# Nanobody design against a DUF1428 domain-containing protein

Target, a DUF1428 domain-containing protein from Alphaproteobacteria: MAFIDITVIPVRTADKAAYLEHSTLTTALFKAHGAVSVTETWGADVPEGKLTDFRRAVALQEGETVAVGWITWPDRATRDAGWEALMQDERMADVAPPFDGKRMIYGGFDLLSEV

Starting nanobody, numbered sequentially along the chain: QVQLQESGGGLVQAGGSLRLSCAASGNAFYLFVMGWYRQAPGKERELVASINNNEVTYYADSVKGRFTISRDNAKNTVYLQMNSLKPEDTAVYYCAARPLARSSSLDLGADEYSYWGQGTQVTVSS

Predicted structure:
């Protein structure tokens, strides 16, 4: 059963190119360790809500955009092994995030359906 | 690979304070849950405190209210501020790391951590 990791990250709008460079590197590393695909998106139409919204979820500040990404894994076991192997990969030393990880939220999800 | 280096251990009188630091090599620090464990002679390594990327923390009951874990992502460093130290706190203290994505639990046993520092001795004299 496919397993999906999702991240929601506040990124300074001015750092879009740096974020893409970072995500290009991390995509290559995730795929090297068993991910089927990695998708990164950049907020384009992110509405404010009355009770909650993506902006509040990450305490978005002035000059920032919400970036949402996800990693598709073939199964939970491959995902768990992939993360362990990734953290030992020497190329992780080249990964410099253009954002503060404190406001990143993340989760793992079972694939429920896919068209 | 991630390398963890502790510092700040030493000898201190009961009631005193120490601050431990753990520097992590590598740039993916934001992907780690960081933890402090300790091992007294003849005992199993036990969880002291842990902290995730959002600064959500967990403390063992024996240190709650006396110890504070914190992290500085800009410096790739996790800290353990130890106040009101007791002779029972005497142990080798280890920094440990694991991927955020592995589990959301912060009270995991030592078996769940793949990356460890060399340890730093804390001795509390009465």
């Amino acid at each position: 059963m496919a397993f999906i990791d999702i991240t929601v990250i506040p990124v300074r709008t001015a750092d879009k190119a740096a974020y893409l460079e970072h995500s290009t590197l991390t995509t290559a590393l995730f795929k090297a360790h068993g991910a089927v695909s990695v998708t990164e998106t950049w907020g384009a139409d992110v509405p404010e809500g009355k009770l909650t919204d993506f902006r509040r979820a990450v305490a978005l500040q002035e000059g920032e955009t919400v970036a949402v990404g996800w990693i598709t894994w073939p199964d939970r076991a491959t995902r768990d092994a992939g993360w362990e192997a990734l953290m030992q990969d020497e190329r992780m030393a080249d990964v410099a995030p253009p954002f503060d990880g404190k406001r990143m939220i993340y989760g793992g999800f079972d694939l429920l359906s896919e068209v | 690979q991630v390398q963890l280096q502790e510092s700040g251990g030493g000898l201190v009188q009961a009631g005193g304070s120490l601050r431990l630091s753990c520097a992590a090599s590598g740039n993916a620090f934001y992907l780690f849950v960081m933890g402090w464990y300790r091992q007294a002679p003849g005992k199993e390594r036990e969880l002291v405190a842990s902290i995730n990327n959002n600064e959500v923390t967990y403390y063992a009951d024996s240190v709650k209210g006396r110890f504070t874990i914190s992290r500085d992502n800009a410096k790739n460093t996790v800290y353990l501020q130890m106040n009101s130290l007791k002779p029972e706190d005497t142990a080798v203290y280890y920094c440990a790391a694991r991927p955020l994505a592995r589990s959301s639990s912060l009270d995991l046993g030592a078996d769940e951590y793949s990356y460890w520092g060399q340890g730093t001795q804390v001795t509390v004299s009465s």

Every structure and effect on binding described here was computed, not measured.

## The CDR loops on the target surface

Round 1 changed the binder's asparagine 53 to phenylalanine, asparagine 54 to glutamate and alanine 101 to isoleucine. The asparagines had hydrogen-bonded to the target backbone at Gly101, Lys102 and Met104, while the alanine met target Arg79 and Trp83. Predicted binding was greatly reduced. No reliable pose emerged, so the cause could not be located.

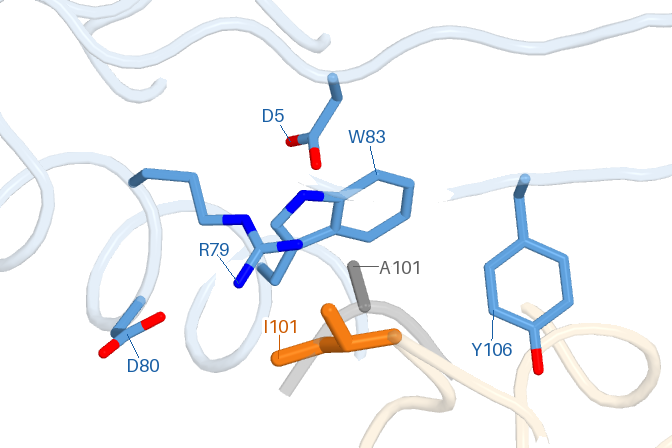
Binder alanine 101 (gray) to isoleucine (orange), with target Asp5, Arg79, Trp83 and Tyr106 in blue. Dashes in these pictures mark polar contacts in a single prediction; only those that persist from model to model count as bonds in the text.

Round 2 took binder leucine 31 to glutamate and serine 103 to tyrosine. The leucine had rested against target Trp83 and Met87, and the serine had grazed target Tyr106. The variant was far inferior by the score and could not be placed with confidence. A charge against those hydrophobic side chains may have been costly.

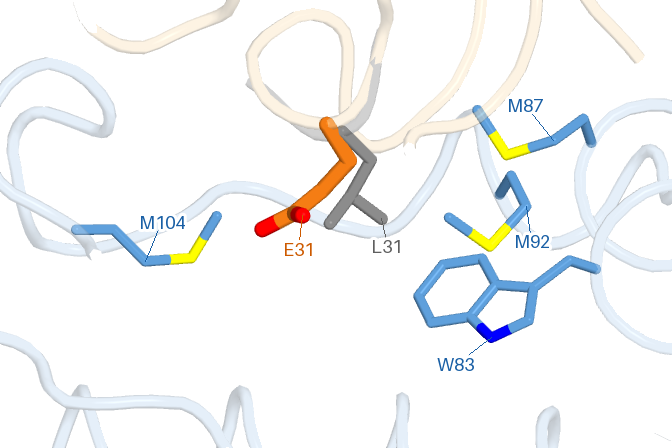
Leucine 31 to glutamate, overlaid on the earlier pose, with target Trp83 and Met87.

Round 3 changed binder alanine 28 to valine, tyrosine 30 to arginine and asparagine 54 to isoleucine. On the target, the alanine had touched Met92, the asparagine had bonded to backbone, and the tyrosine had hydrogen-bonded to His22 while lying against Pro97, Phe99 and Met104. Predicted affinity was much lower. The pose was uncertain, but arginine plausibly suited the tyrosine's largely nonpolar site poorly.

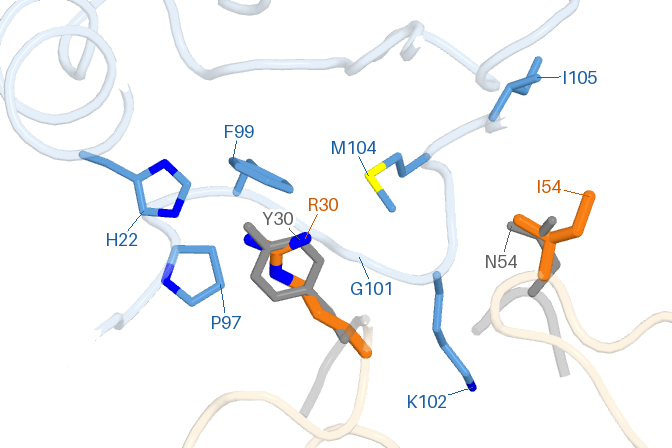
Tyrosine 30 to arginine and asparagine 54 to isoleucine, with target His22, Phe99, Lys102 and Met104.

In round 4, the binder edits were asparagine 27 to glycine, leucine 100 to valine and serine 114 to glycine. The old residues had hydrogen-bonded to target Ala93, Tyr106 and Glu84, respectively. Predicted binding was essentially unchanged, and the start remained the running best. The valine preserved leucine's packing and backbone bond, the glycines made little contact, and binder Val2 gained a backbone bond to target Met87. The lost bonds seemed dispensable or compensated.

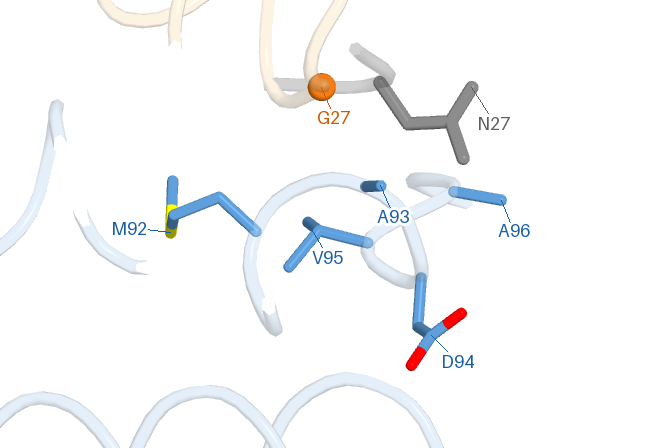
Asparagine 27 to glycine, with target Met92, Ala93, Val95 and Ala96.

Round 5 changed binder leucine 31 to asparagine, beside target Trp83 and Met87, and asparagine 53 to aspartate, where it had bonded to the backbone of target Gly101 and Met104. The pair was expected to reduce affinity sharply. No dependable pose was found. Lost hydrophobic packing could have contributed, as could aspartate's inability to donate side-chain hydrogen bonds.

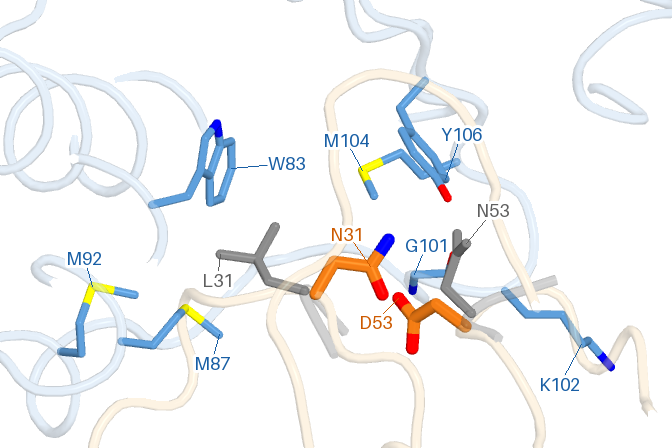
Leucine 31 to asparagine and asparagine 53 to aspartate, overlaid on the earlier pose, with target Trp83, Met87, Gly101 and Met104.

Round 6 combined binder asparagine 53 to phenylalanine, leucine 100 to isoleucine and serine 103 to alanine. The asparagine had bonded to target backbone, while the leucine leaned on target Tyr106 and the serine skimmed it. Predicted affinity stayed about level, and the edits were not kept. The phenylalanine covered target Met104 and Tyr106, the isoleucine reached target Trp83, and binder Glu55 formed a salt bridge with target Lys102. These gains perhaps offset the hydrogen bonds lost at binder positions 53 and 54.

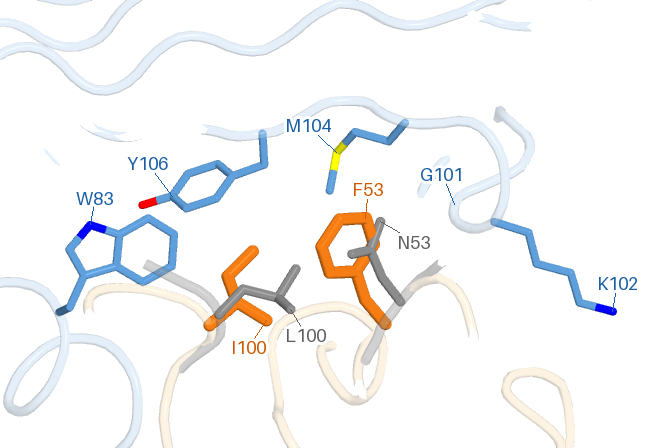
Asparagine 53 to phenylalanine and leucine 100 to isoleucine, with target Trp83, Met104 and Tyr106.

## Around the target helix bearing Trp83 and Met87

Round 7 changed binder tyrosine 30 to arginine, proline 99 to tryptophan and alanine 101 to aspartate. The tyrosine had sat by target His22 and Phe99, the proline against target Trp83, Glu84 and Met87, and the alanine against that same tryptophan. By the score, this design was far inferior. Without a trustworthy pose, crowding and poorly accommodated charges remained only possible explanations.

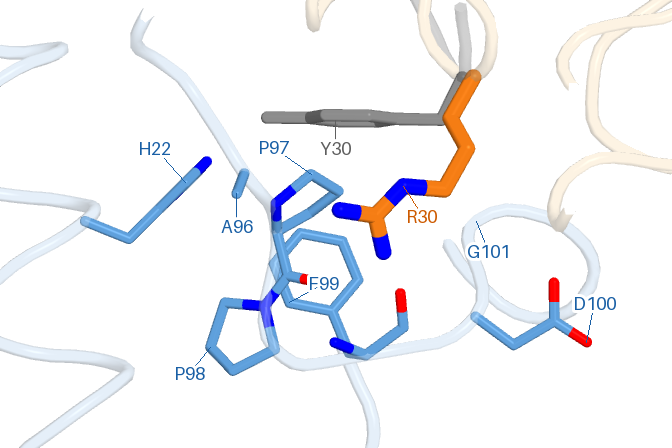
Tyrosine 30 to arginine, overlaid on the earlier pose, with target His22, Pro97 and Phe99.

Round 8 took binder serine 114 to valine and tyrosine 115 to arginine, at the end of CDR3. The serine had hydrogen-bonded to target Glu84. The tyrosine had bonded to the backbone of target Glu84 and Gln88 and lain across Met87 and Gln88. Predicted binding was improved, making this the running best. The valine packed against target Glu84 and Met87, the arginine retained the tyrosine's packing partners, and binder Val2 gained a backbone bond to target Met87. A better fit along the helix may have outweighed the lost hydrogen bonds.

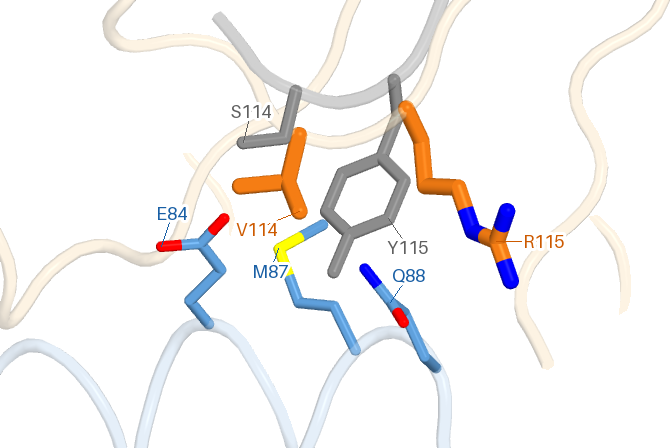
Serine 114 to valine and tyrosine 115 to arginine, with target Glu84, Met87 and Gln88.

Round 9 changed binder alanine 101 to leucine and returned arginine 115 to tyrosine. The alanine had contacted target Arg79 and Trp83, and the arginine target Met87 and Gln88. Predicted affinity was far lower than for the running best. The leucine added contact with target Tyr106, but target Met87 lost both its bond to binder Val2 and its packing with binder Val114. That loosening may have mattered, though neither edit could be singled out.

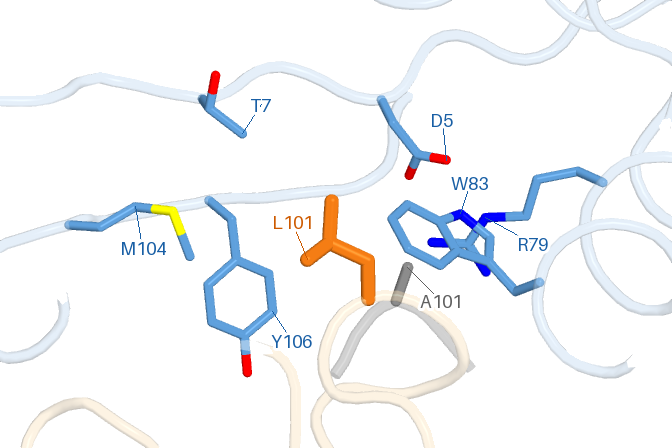
Alanine 101 to leucine, with target Arg79, Trp83 and Tyr106.

Round 10 changed binder asparagine 27 to tyrosine, phenylalanine 32 to leucine and alanine 101 to leucine. Their target partners had been Ala96 for the asparagine, Met87 for the phenylalanine, and Arg79 and Trp83 for the alanine. The variant was superior by the score, and all three edits joined the running best.

Binder Tyr27 lay against target Leu86, Met87 and Met92, and binder Ala28 gained a backbone bond to that last residue. Binder Leu32 still touched target Met87, while binder Leu101 spanned target Asp5, Trp83 and Tyr106. Broader hydrophobic coverage probably helped, although round 9 showed that Leu101 did not guarantee a gain.

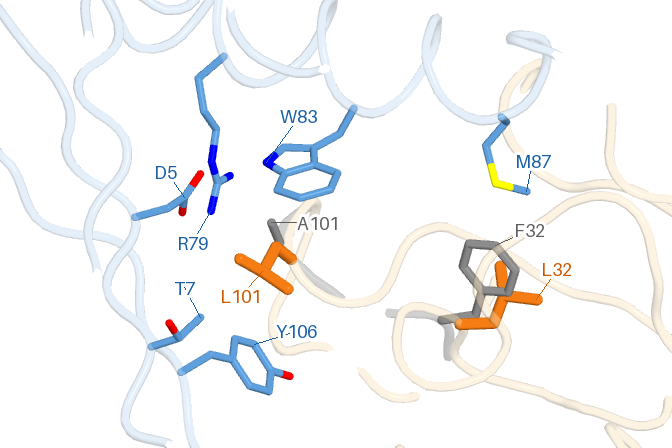
Alanine 101 to leucine and phenylalanine 32 to leucine, with target Asp5, Trp83, Met87 and Tyr106.

Round 11 took binder arginine 102 to lysine and arginine 115 to tyrosine. The former had made salt bridges with target Asp80 and Glu84, and the latter had rested on target Met87 and Gln88. Little change in affinity was expected, and neither edit was kept. The lysine held only the Glu84 bridge, while the tyrosine hydrogen-bonded to target Gln88 and the Met87 backbone. Gains and losses may have balanced.

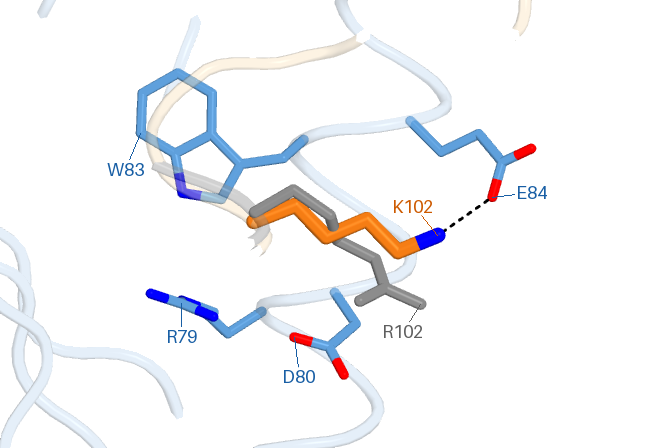
Arginine 102 to lysine, with target Arg79, Asp80, Trp83 and Glu84.

## The patch at target His22 and Phe99

Round 12 paired binder tyrosine 30 to phenylalanine with arginine 115 to tyrosine. The old tyrosine had hydrogen-bonded to target His22, and the arginine had touched target Met87 and Gln88. Predicted binding was reduced. The phenylalanine still sat against target Pro97, Phe99, Gly101 and Met104 but had no hydroxyl for His22. That loss was a possible contributor, though it was not tested alone.

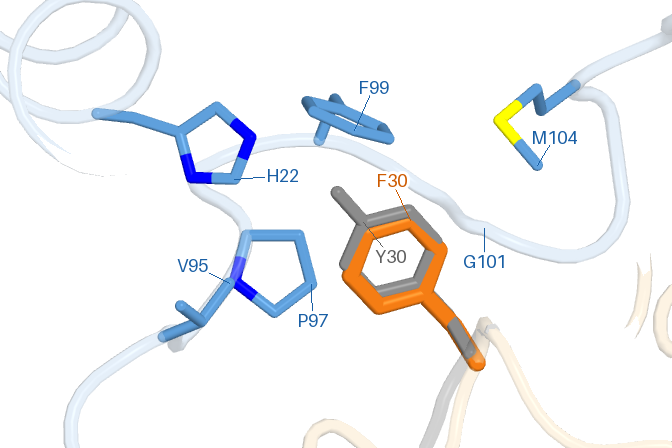
Tyrosine 30 to phenylalanine, with target His22, Pro97 and Phe99.

Round 13 combined binder tyrosine 30 to phenylalanine, arginine 102 to lysine and arginine 115 to tyrosine. The old residues' target partners included His22, Asp80 and Gln88, respectively. Predicted affinity roughly matched that of the running best, which was retained. The His22 bond was again absent, so it appeared not to be essential. Binder Val114 regained contact with target Met87, but the contacts did not clearly explain the difference from round 12.

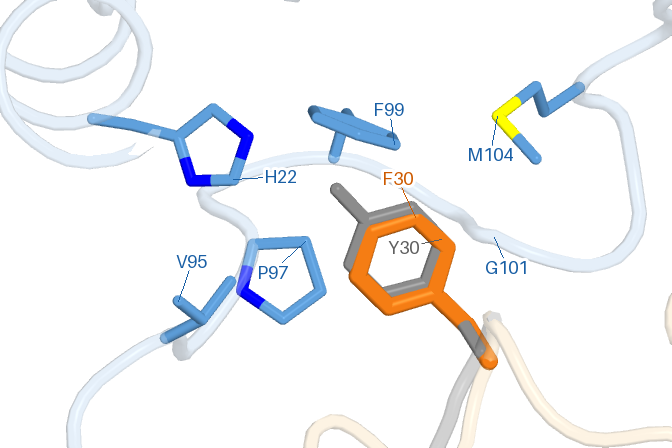
Tyrosine 30 to phenylalanine, with target His22, Val95, Gly101 and Met104.

Round 14 changed binder tyrosine 30 to phenylalanine, proline 99 to valine and serine 104 to isoleucine. The tyrosine had bonded to target His22, the proline had pressed against target Trp83 and Met87, and the serine had brushed target Tyr106. These edits were expected to reduce affinity greatly. The phenylalanine and valine kept their packing partners, and the isoleucine found no stable one. Besides the His22 bond, contact was lost between binder Leu32 and target Met87, and between binder Arg102 and target Trp83, suggesting a poorer seat on the helix.

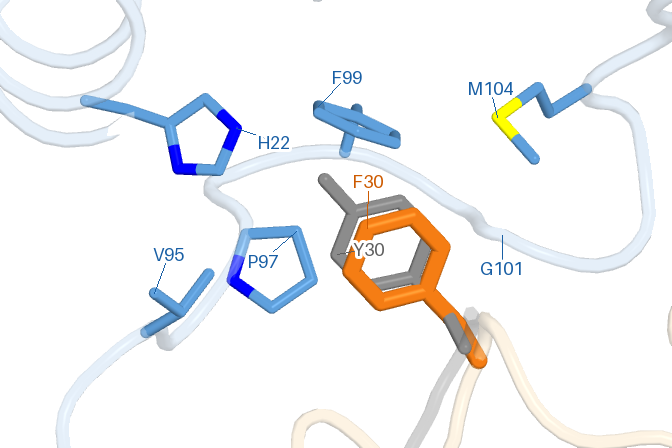
Tyrosine 30 to phenylalanine, with target His22, Pro97, Phe99 and Met104.

## The target stretch from Met92 to Tyr106

Round 15 took binder asparagine 53 to lysine, leucine 100 to methionine and serine 103 to asparagine. The old asparagine had bonded to the backbone of target Gly101 and Met104, and the other two had bordered target Tyr106. The score rated this variant far inferior. The lysine made additional contacts and the methionine stayed on Tyr106, but binder Ala28 and Tyr30 lost their bonds to target Met92 and His22. Local gains may have come at the expense of CDR1.

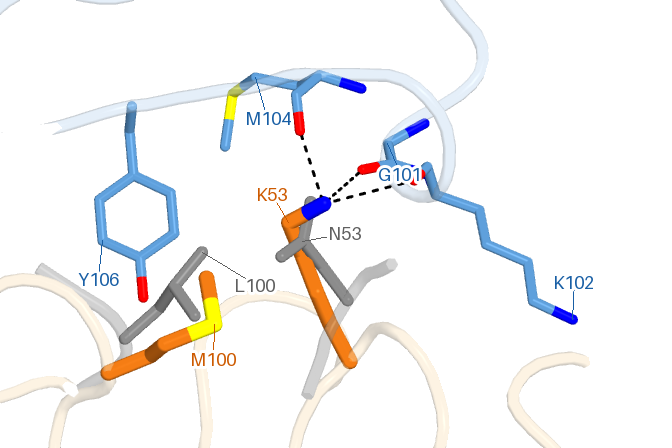
Asparagine 53 to lysine and leucine 100 to methionine, with target Gly101, Lys102, Met104 and Tyr106.

Round 16 reverted binder tyrosine 27 to asparagine and arginine 115 to tyrosine. The former had covered target Leu86, Met87 and Met92, and the latter target Met87 and Gln88. Predicted affinity was much lower. The asparagine returned to target Ala93, Val95 and Ala96, and binder Ala28 lost its backbone bond to target Met92. Since Tyr115 had been tolerated in rounds 11 and 13, losing the ring at position 27 was the likelier cause.

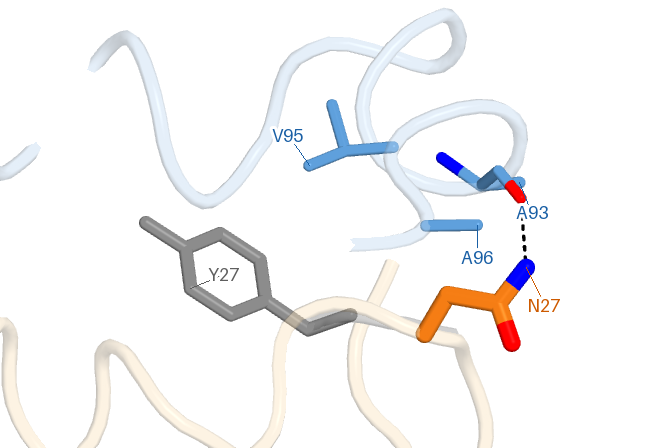
Tyrosine 27 to asparagine, with the old binder overlaid on the new pose, beside target Ala93, Val95 and Ala96.

Round 17 changed binder tyrosine 30 to glutamate and leucine 100 to tyrosine. The old tyrosine had occupied the patch at target His22 and Phe99, and the leucine had touched target Tyr106. Predicted binding was sharply reduced. The glutamate only skimmed target Pro97 and Gly101, and binder Arg102 lost its salt bridge to target Glu84. The new tyrosine's contacts with target Met104 and Tyr106 apparently could not make up for the vacated patch.

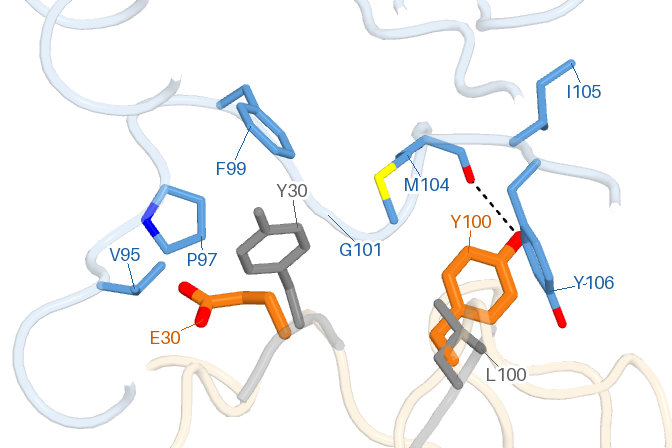
Tyrosine 30 to glutamate and leucine 100 to tyrosine, with target Pro97, Phe99, Met104 and Tyr106.

## The whole interface

The best design came from round 10 and was far superior to the start by the score. It carried the new residues Tyr27, Leu32, Leu101, Val114 and Arg115, and its interface was confidently modelled.

Final nanobody: QVQLQESGGGLVQAGGSLRLSCAASGYAFYLLVMGWYRQAPGKERELVASINNNEVTYYADSVKGRFTISRDNAKNTVYLQMNSLKPEDTAVYYCAARPLLRSSSLDLGADEYVRWGQGTQVTVSS

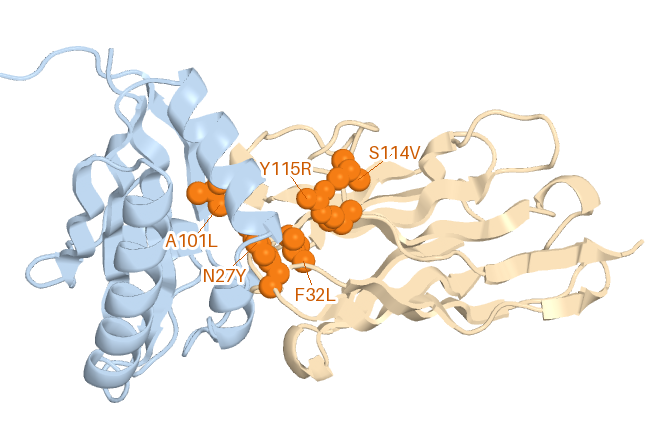
The final complex, with the target pale blue, the binder pale orange and side chains that differ from the start as orange spheres.

The predictions favored broad hydrophobic coverage of target Trp83, Leu86, Met87, Met92 and Tyr106. The binder supplied it with an aromatic ring at 27, proline at 99 and aliphatic side chains at 32, 100 and 101. Valine at 114 with arginine at 115 was also favored, though each gain belonged to a group of edits. Binder position 30 appeared to need an aromatic ring against target Pro97 and Phe99, preferably tyrosine to reach His22.

Around that core, the favored design kept a positive side chain at binder 102, facing target Asp80 and Glu84, and binder Glu55 opposite target Lys102. Asparagines at binder 53 and 54 bonded to target backbone, although phenylalanine at 53 was tolerated in one combination.

The predictions disfavored combinations that put a charge at binder 30 or 53, a polar residue at 31, or replacements at Asn54 or Pro99. Extra local contacts were also a poor trade when CDR1 lost its hydrogen bonds or the hold on target Met87 loosened.